Engineer: The target is eL18, a protein of the large ribosomal subunit, and the binder is a nanobody.

Target sequence: MGVDIRHNKDRKVRRKEPKSQDIYLRLLVKLYRFLARRTNSTFNQVVLKRLFMSRTNRPPLSLSRMIRKMKLPGRENKTAVVVGTVTDDVRILEVPKLKVCALRVSSRARSRILKAGGKILTFDQLALESPKGRGTVLLSGPRKGREVYRHFGKAPGTPHSHTKPYVRSKGRKFERARGRRASRGYKN

Starting nanobody: EVQLVESGGGLVQAGGFLRLSCELRGSDSIYSIRAWFRQAPGKEREFVAGMFLSGIYAEFVKGRFTISRDNAKSTVYLQMSSLKPEDTAIYFCARTEGLPRGLTEEDFAYWGRGTQVTVSS

The predicted pose of the binder on its target:
Amino acid sequence: MGVDIRHNKDRKVRRKEPKSQDIYLRLLVKLYRFLARRTNSTFNQVVLKRLFMSRTNRPPLSLSRMIRKMKLPGRENKTAVVVGTVTDDVRILEVPKLKVCALRVSSRARSRILKAGGKILTFDQLALESPKGRGTVLLSGPRKGREVYRHFGKAPGTPHSHTKPYVRSKGRKFERARGRRASRGYKN
Amino acid sequence: EVQLVESGGGLVQAGGFLRLSCELRGSDSIYSIRAWFRQAPGKEREFVAGMFLSGIYAEFVKGRFTISRDNAKSTVYLQMSSLKPEDTAIYFCARTEGLPRGLTEEDFAYWGRGTQVTVSS
Repeated sequence: MGVDIRHNKDRKVRRKEPKSQDIYLRLLVKLYRFLARRTNSTFNQVVLKRLFMSRTNRPPLSLSRMIRKMKLPGRENKTAVVVGTVTDDVRILEVPKLKVCALRVSSRARSRILKAGGKILTFDQLALESPKGRGTVLLSGPRKGREVYRHFGKAPGTPHSHTKPYVRSKGRKFERARGRRASRGYKN
Repeated sequence: EVQLVESGGGLVQAGGFLRLSCELRGSDSIYSIRAWFRQAPGKEREFVAGMFLSGIYAEFVKGRFTISRDNAKSTVYLQMSSLKPEDTAIYFCARTEGLPRGLTEEDFAYWGRGTQVTVSS
């Protein structure tokens, strides 16, 4: 990339409805549109926005990350809310008692949450218990954890760049000179 | 405790109009759907239209049927226009317990007795 591309006039289309034809998701959108209009709660507006998002922008949230985020001060006895999938993390030995609201929960994660005495809610059940979103913590998985994000940034092979280059193959003889070997400069 | 009472069925000529009514006797919830299904002879019940904050319609009724609600009377209406002989069926009012996963017969917990609609050629 030898020429900088200006981005000061770029616009990004924001979804106003989901692309999925899943009737349950579309019903949830109708519900949270109604709630966002009837309440002045930013929680409902954020949930609505996230219901439109693609699977890529709703990465799964691991149980370990959920536990870490729910241990922060002021989050005791609150409901962890994820617009997306909750997955198990085999590295954790003990799962605390959690109240979780998610679109999907993997079978292992569901089993561990319930065995710990926790509770799992659907978004319509959450709306019934907390129409304004009081007592909730809105969480998401890591959006920039995809491999493609390692290729973004300063051009590979330039000074101080740690950007991963696009290579034809992973072998030692492919695109492995500048920025990859100390003998060729700037090892990344 | 939840009872659904249909009315407004009958015989009508092709191209005609009919309005079905579904009165709810019992408690109501904004998180449930009140819907119309129909069953033609020898066929399974199929979703026609439902009322959840706004109307939801099956593809085959596109533009011919309109669903509406009168909250004061706890009644949902199905306004049927441009009726065809293929629309001949028993029309059932149904209601979900909460937000359903789909719009099939299994997703609805409460059912009315049905009202006959016959469209003559």

Where is the site?

Analyst: It is mostly helical and hydrophobic, including target I23, Y24, L27, L28, L31, F34, A127 and L128, alongside charged K30 and D124. Numbering is sequential along each chain, with no antibody scheme. Structures and outcomes here are model predictions, so experiments might show something different. Each trial is compared with the reference, the best design so far.

Engineer: What does Y31->F + L99->P + L103->F do to the starting nanobody?

Analyst: Predicted affinity falls sharply. In the reference, binder Y31 rests against target L31, A127 and L128, binder L99 against target Y24, L27, L28 and D124, and binder L103 against target I23. The variant has no reliable placement. Proline may distort CDR3, but its effect isn't isolated.

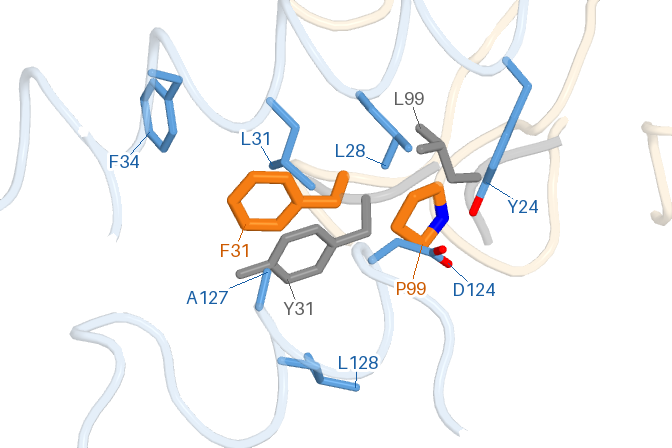
Y31->F and L99->P overlaid on the reference pose near target Y24, L31 and L128, with old side chains gray, new ones orange and target residues blue. Each close-up shows one of several predicted models, with close polar atoms joined by dashes; the text follows the consensus of the predictions, so the two can differ.

Engineer: And I30->F + L53->D + R101->W?

Analyst: It scores far below the reference. Binder I30 and L53 originally share target F34, while binder R101 lies against target Y24. The new contacts are uncertain, though aspartate plausibly makes a poor partner for the nonpolar ring of F34.

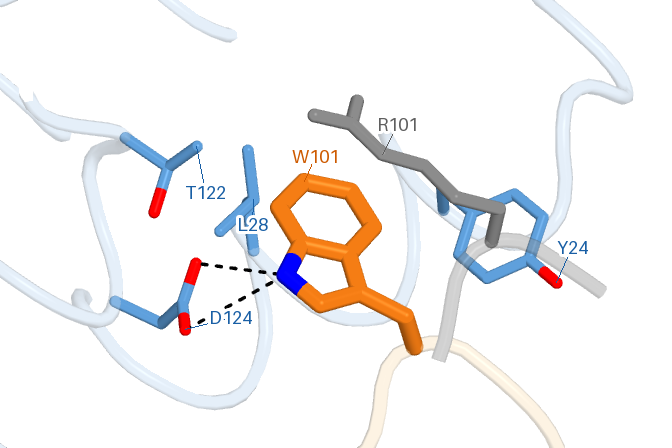
R101->W beside target Y24, L28 and D124.

Engineer: How does I30->F + I33->W + L99->M fare?

Analyst: It is predicted to bind far worse. The original side chains meet target F34, L27 and the patch around Y24, respectively. All the replacements are hydrophobic, so bulk or shape may be the trouble, but there is no dependable structure to check.

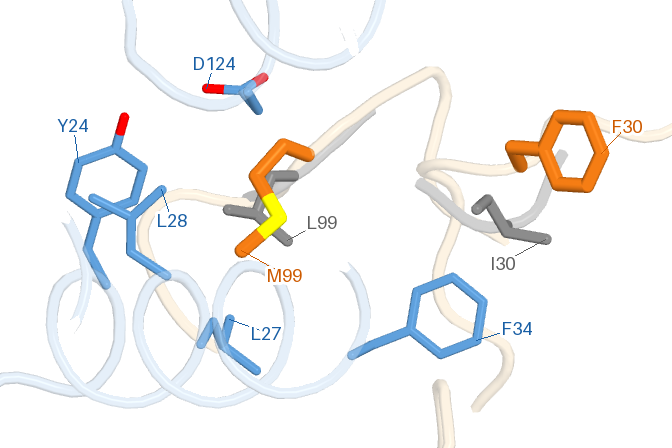
L99->M and I30->F overlaid on the reference pose near target Y24, L27 and F34.

Engineer: What about Y31->W + L99->E + R101->M?

Analyst: Predicted binding is greatly reduced, and the pose is unresolved. The edits enlarge the ring facing target L31 and replace both neighbors of target Y24. Glutamate would sit among target leucines and near acidic D124, a likely mismatch.

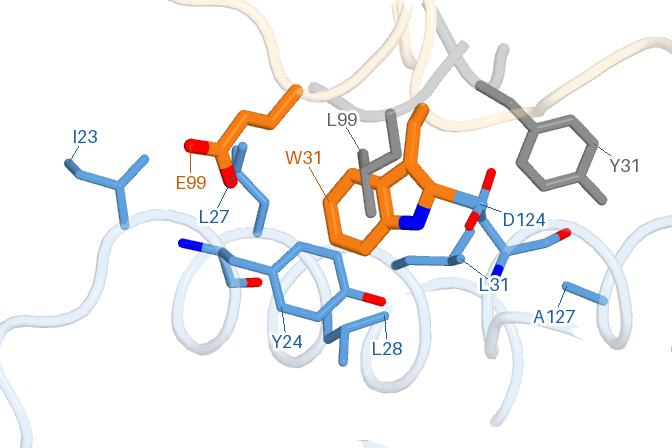
Y31->W and L99->E with target Y24, L27, L31 and D124.

Engineer: What happens with I33->T + F52->M + L103->R?

Analyst: This scores far below the reference. There, binder F52 in CDR2 spans target L27, K30 and L31, while binder I33 and L103 touch target L27 and I23. Losing the ring and making two nonpolar positions polar could weaken that packing, although the variant can't be placed reliably.

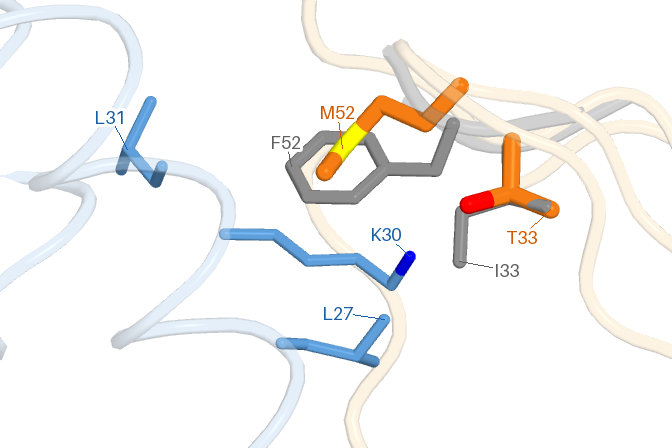
F52->M and I33->T overlaid on the reference pose near target L27, K30 and L31.

Engineer: And S54->N + G55->S + P100->I?

Analyst: Predicted affinity falls a long way. In the reference, binder S54 hydrogen-bonds to target K30, binder G55 grazes that lysine, and binder P100 leans on target L27. No clear pose emerges. Glycine and proline both shape loops, so replacing them may disturb CDR2 and CDR3.

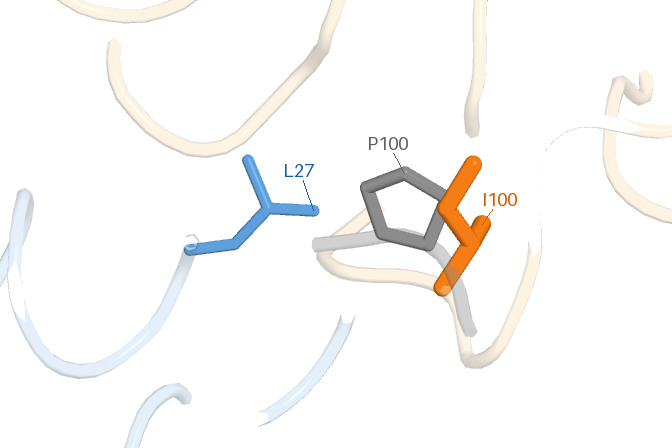
P100->I next to target L27.

Engineer: How about Y31->S + S54->V + G102->R?

Analyst: It is predicted to bind much worse. Serine removes the ring covering target L31, A127 and L128, valine can't keep the side-chain hydrogen bond to target K30, and arginine adds bulk where glycine skims target I23. With the new arrangement uncertain, any could contribute.

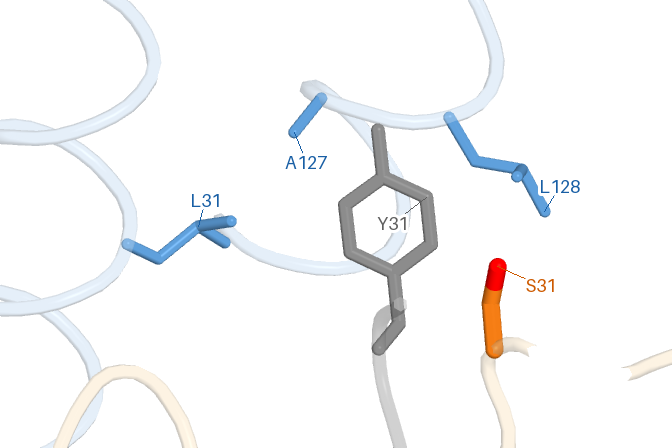
Y31->S overlaid on the reference pose near target L31, A127 and L128.

Engineer: What does I33->V + S54->D + L99->F do?

Analyst: Predicted binding is improved, and this becomes the reference. Binder D54 forms a salt bridge with target K30 in place of serine's hydrogen bond. Binder F99 keeps leucine's partners and also reaches target L31, while the shorter V33 only brushes target L27. Elsewhere, binder I56 now meets target K30, and binder R101 hydrogen-bonds to target Y24. Charge pairing and fuller packing are both plausible causes, but the trial doesn't separate them.

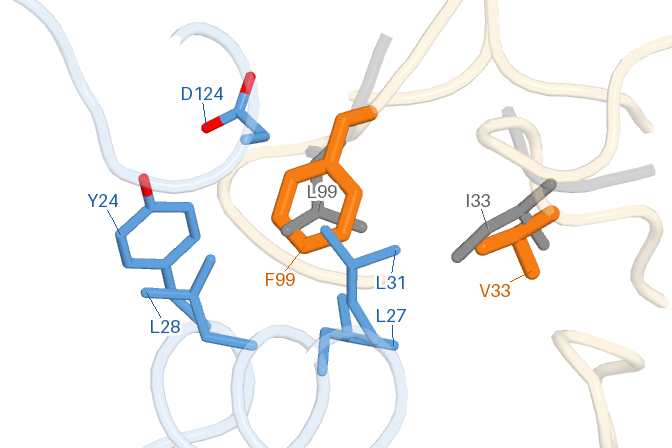
L99->F and I33->V with target Y24, L27, L28 and L31.

Engineer: From there, what about V33->F + D54->E + R101->V?

Analyst: The variant scores far below the new reference and lacks a trustworthy pose. Valine gives up arginine's hydrogen bond to target Y24, and phenylalanine may crowd target L27. Glutamate keeps the negative charge, but its extra length might misalign the salt bridge to target K30.

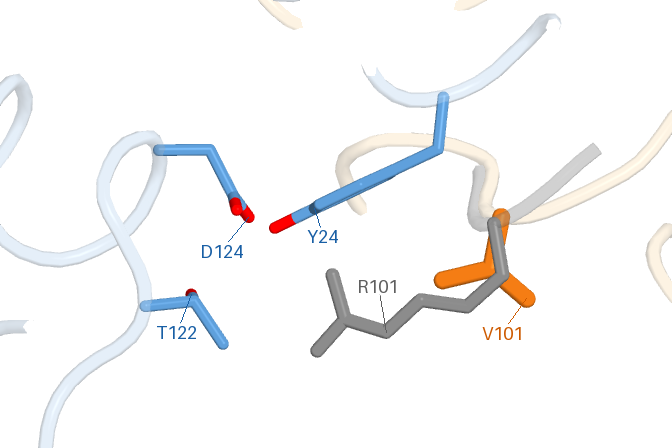
R101->V near target Y24, T122 and D124.

Engineer: And F52->P + F99->Q + R101->H?

Analyst: Predicted affinity falls steeply. Two rings that cover target L27 and L31 disappear, along with the arginine on target Y24. Lost hydrophobic coverage is a reasonable guess, though the new contacts can't be established.

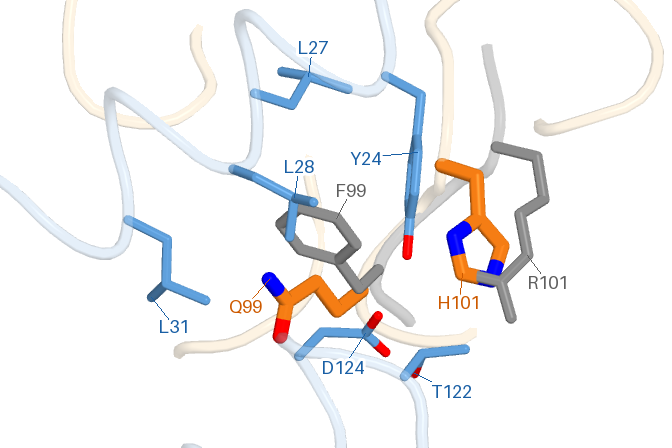
F99->Q and R101->H overlaid on the reference pose near target Y24, L27 and L31.

Engineer: How does Y31->F + G55->S + L103->V fare?

Analyst: It is predicted to bind far worse. Yet binder F31 still meets target L31 and L128, binder S55 grazes target K30 as glycine does, and binder V103 stays against target I23. The edits remove a hydroxyl, restrict a flexible position and shorten a side chain, but the contacts don't explain the loss.

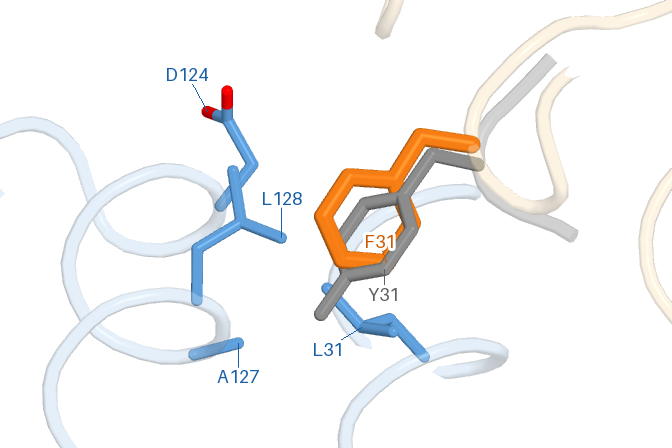
Y31->F with target L31, D124, A127 and L128.

Engineer: What happens with D54->E + F99->P + R101->Y?

Analyst: Predicted binding is heavily reduced, with no settled pose. The edits alter the salt bridge to target K30, the packing on the target's leucines and the hydrogen bond to target Y24. Proline probably can't fill the space phenylalanine occupies.

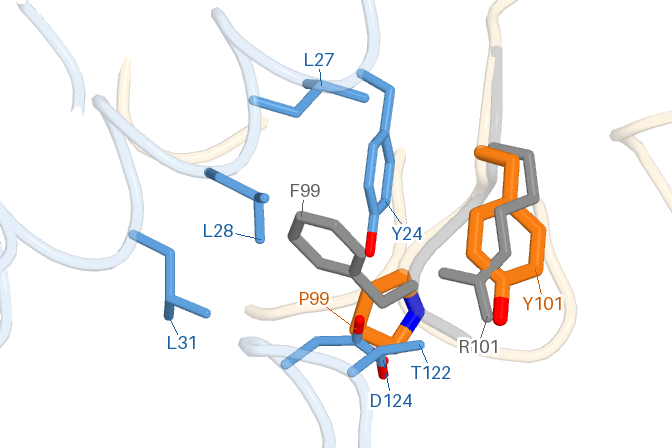
F99->P and R101->Y overlaid on the reference pose near target Y24, L28 and D124.

Engineer: And I30->R + F99->I + G102->S?

Analyst: Predicted affinity rises, so these edits carry forward into the reference. Binder position 30 switches from target F34 to L128, perhaps using arginine's long nonpolar stem. Binder I99 retains all of phenylalanine's partners, suggesting a ring is unnecessary, and S102, like glycine, hardly reaches target I23. Binder R101 trades its hydrogen bond to target Y24 for one to the backbone of the target's L103, and binder I56 leaves target K30. No single edit can take the credit.

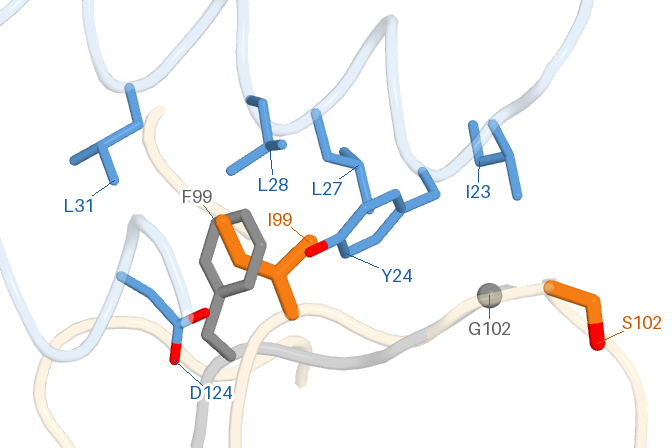
F99->I and G102->S with target I23, Y24, L27 and L31.

Engineer: What about I56->T + I99->L + S102->G?

Analyst: That scores below the reference, which stays. Binder position 56 exchanges packing against target L27 for a hydrogen bond to target K30. Binder L99 gains a backbone hydrogen bond to target D124 but loses target L31. Binder G102 has no consistent contact, and R101 loses its bond to the target backbone. The new hydrogen bonds apparently don't compensate for these losses.

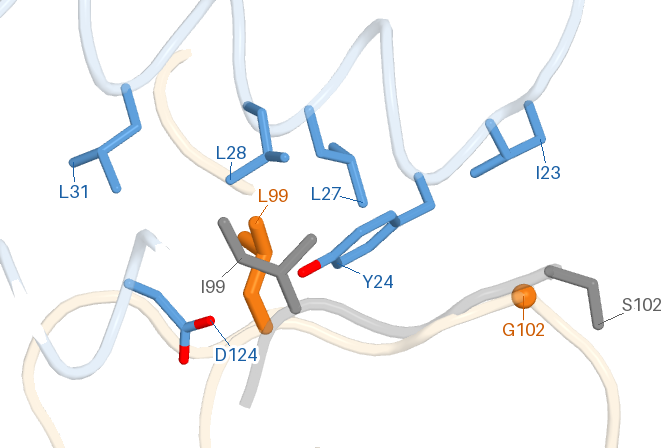
I99->L and S102->G with target I23, L27, L31 and D124.

Engineer: How about R30->K + L53->I + S102->H?

Analyst: Predicted binding is essentially unchanged, so the reference stays. Binder K30 meets target L128 as arginine does, binder I53 keeps target F34 and adds target K30, and binder H102 remains at the fringe of target I23. Two conservative swaps and a peripheral one seem to be tolerated together.

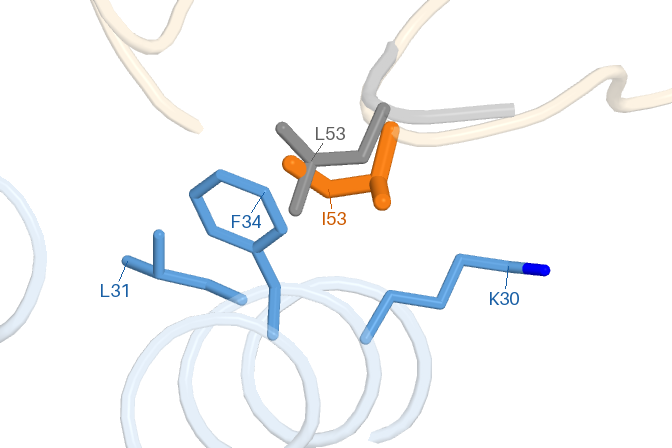
L53->I beside target K30, L31 and F34.

Engineer: Which design is best overall?

Analyst: The one carrying I30->R + I33->V + S54->D + L99->I + G102->S relative to the start. It is predicted to bind far better than the starting nanobody, with a confidently modelled interface.

Final sequence: EVQLVESGGGLVQAGGFLRLSCELRGSDSRYSVRAWFRQAPGKEREFVAGMFLDGIYAEFVKGRFTISRDNAKSTVYLQMSSLKPEDTAIYFCARTEGIPRSLTEEDFAYWGRGTQVTVSS

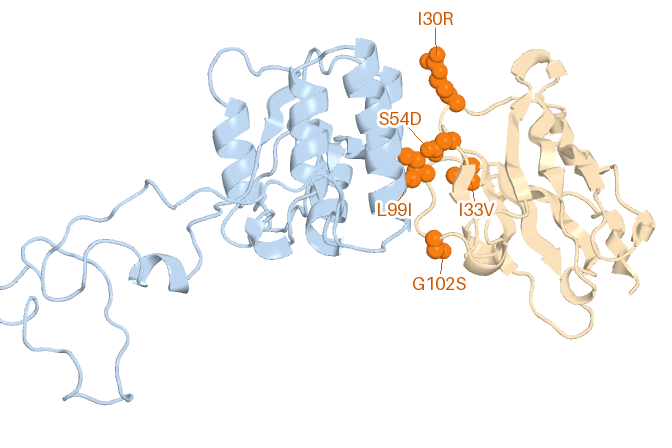
The final complex, with the target pale blue, the binder pale orange and side chains that differ from the start as orange spheres.

Engineer: What does this target want from a binder?

Analyst: The predictions favor close hydrophobic packing on its helices. Binder position 99 suits isoleucine or phenylalanine, which reach target L31 as well as Y24, L27, L28 and D124. Around it, binder Y31 and F52 supply rings against the target's leucines, binder L53 covers target F34, binder I56 and P100 meet target L27, and binder L103 meets target I23.

For polar contacts, they favor binder D54 opposite target K30, and binder R101 lying on target Y24 while donating a hydrogen bond. Binder position 30 accepts arginine or lysine, and 102 accepts serine or histidine.

The predictions disfavor combinations that put proline or polar residues at binder 99, add large rings at 33, lengthen D54 to glutamate, or replace Y31, F52, G55, P100, R101 or L103. Since every trial changes several residues, each of these preferences remains an inference.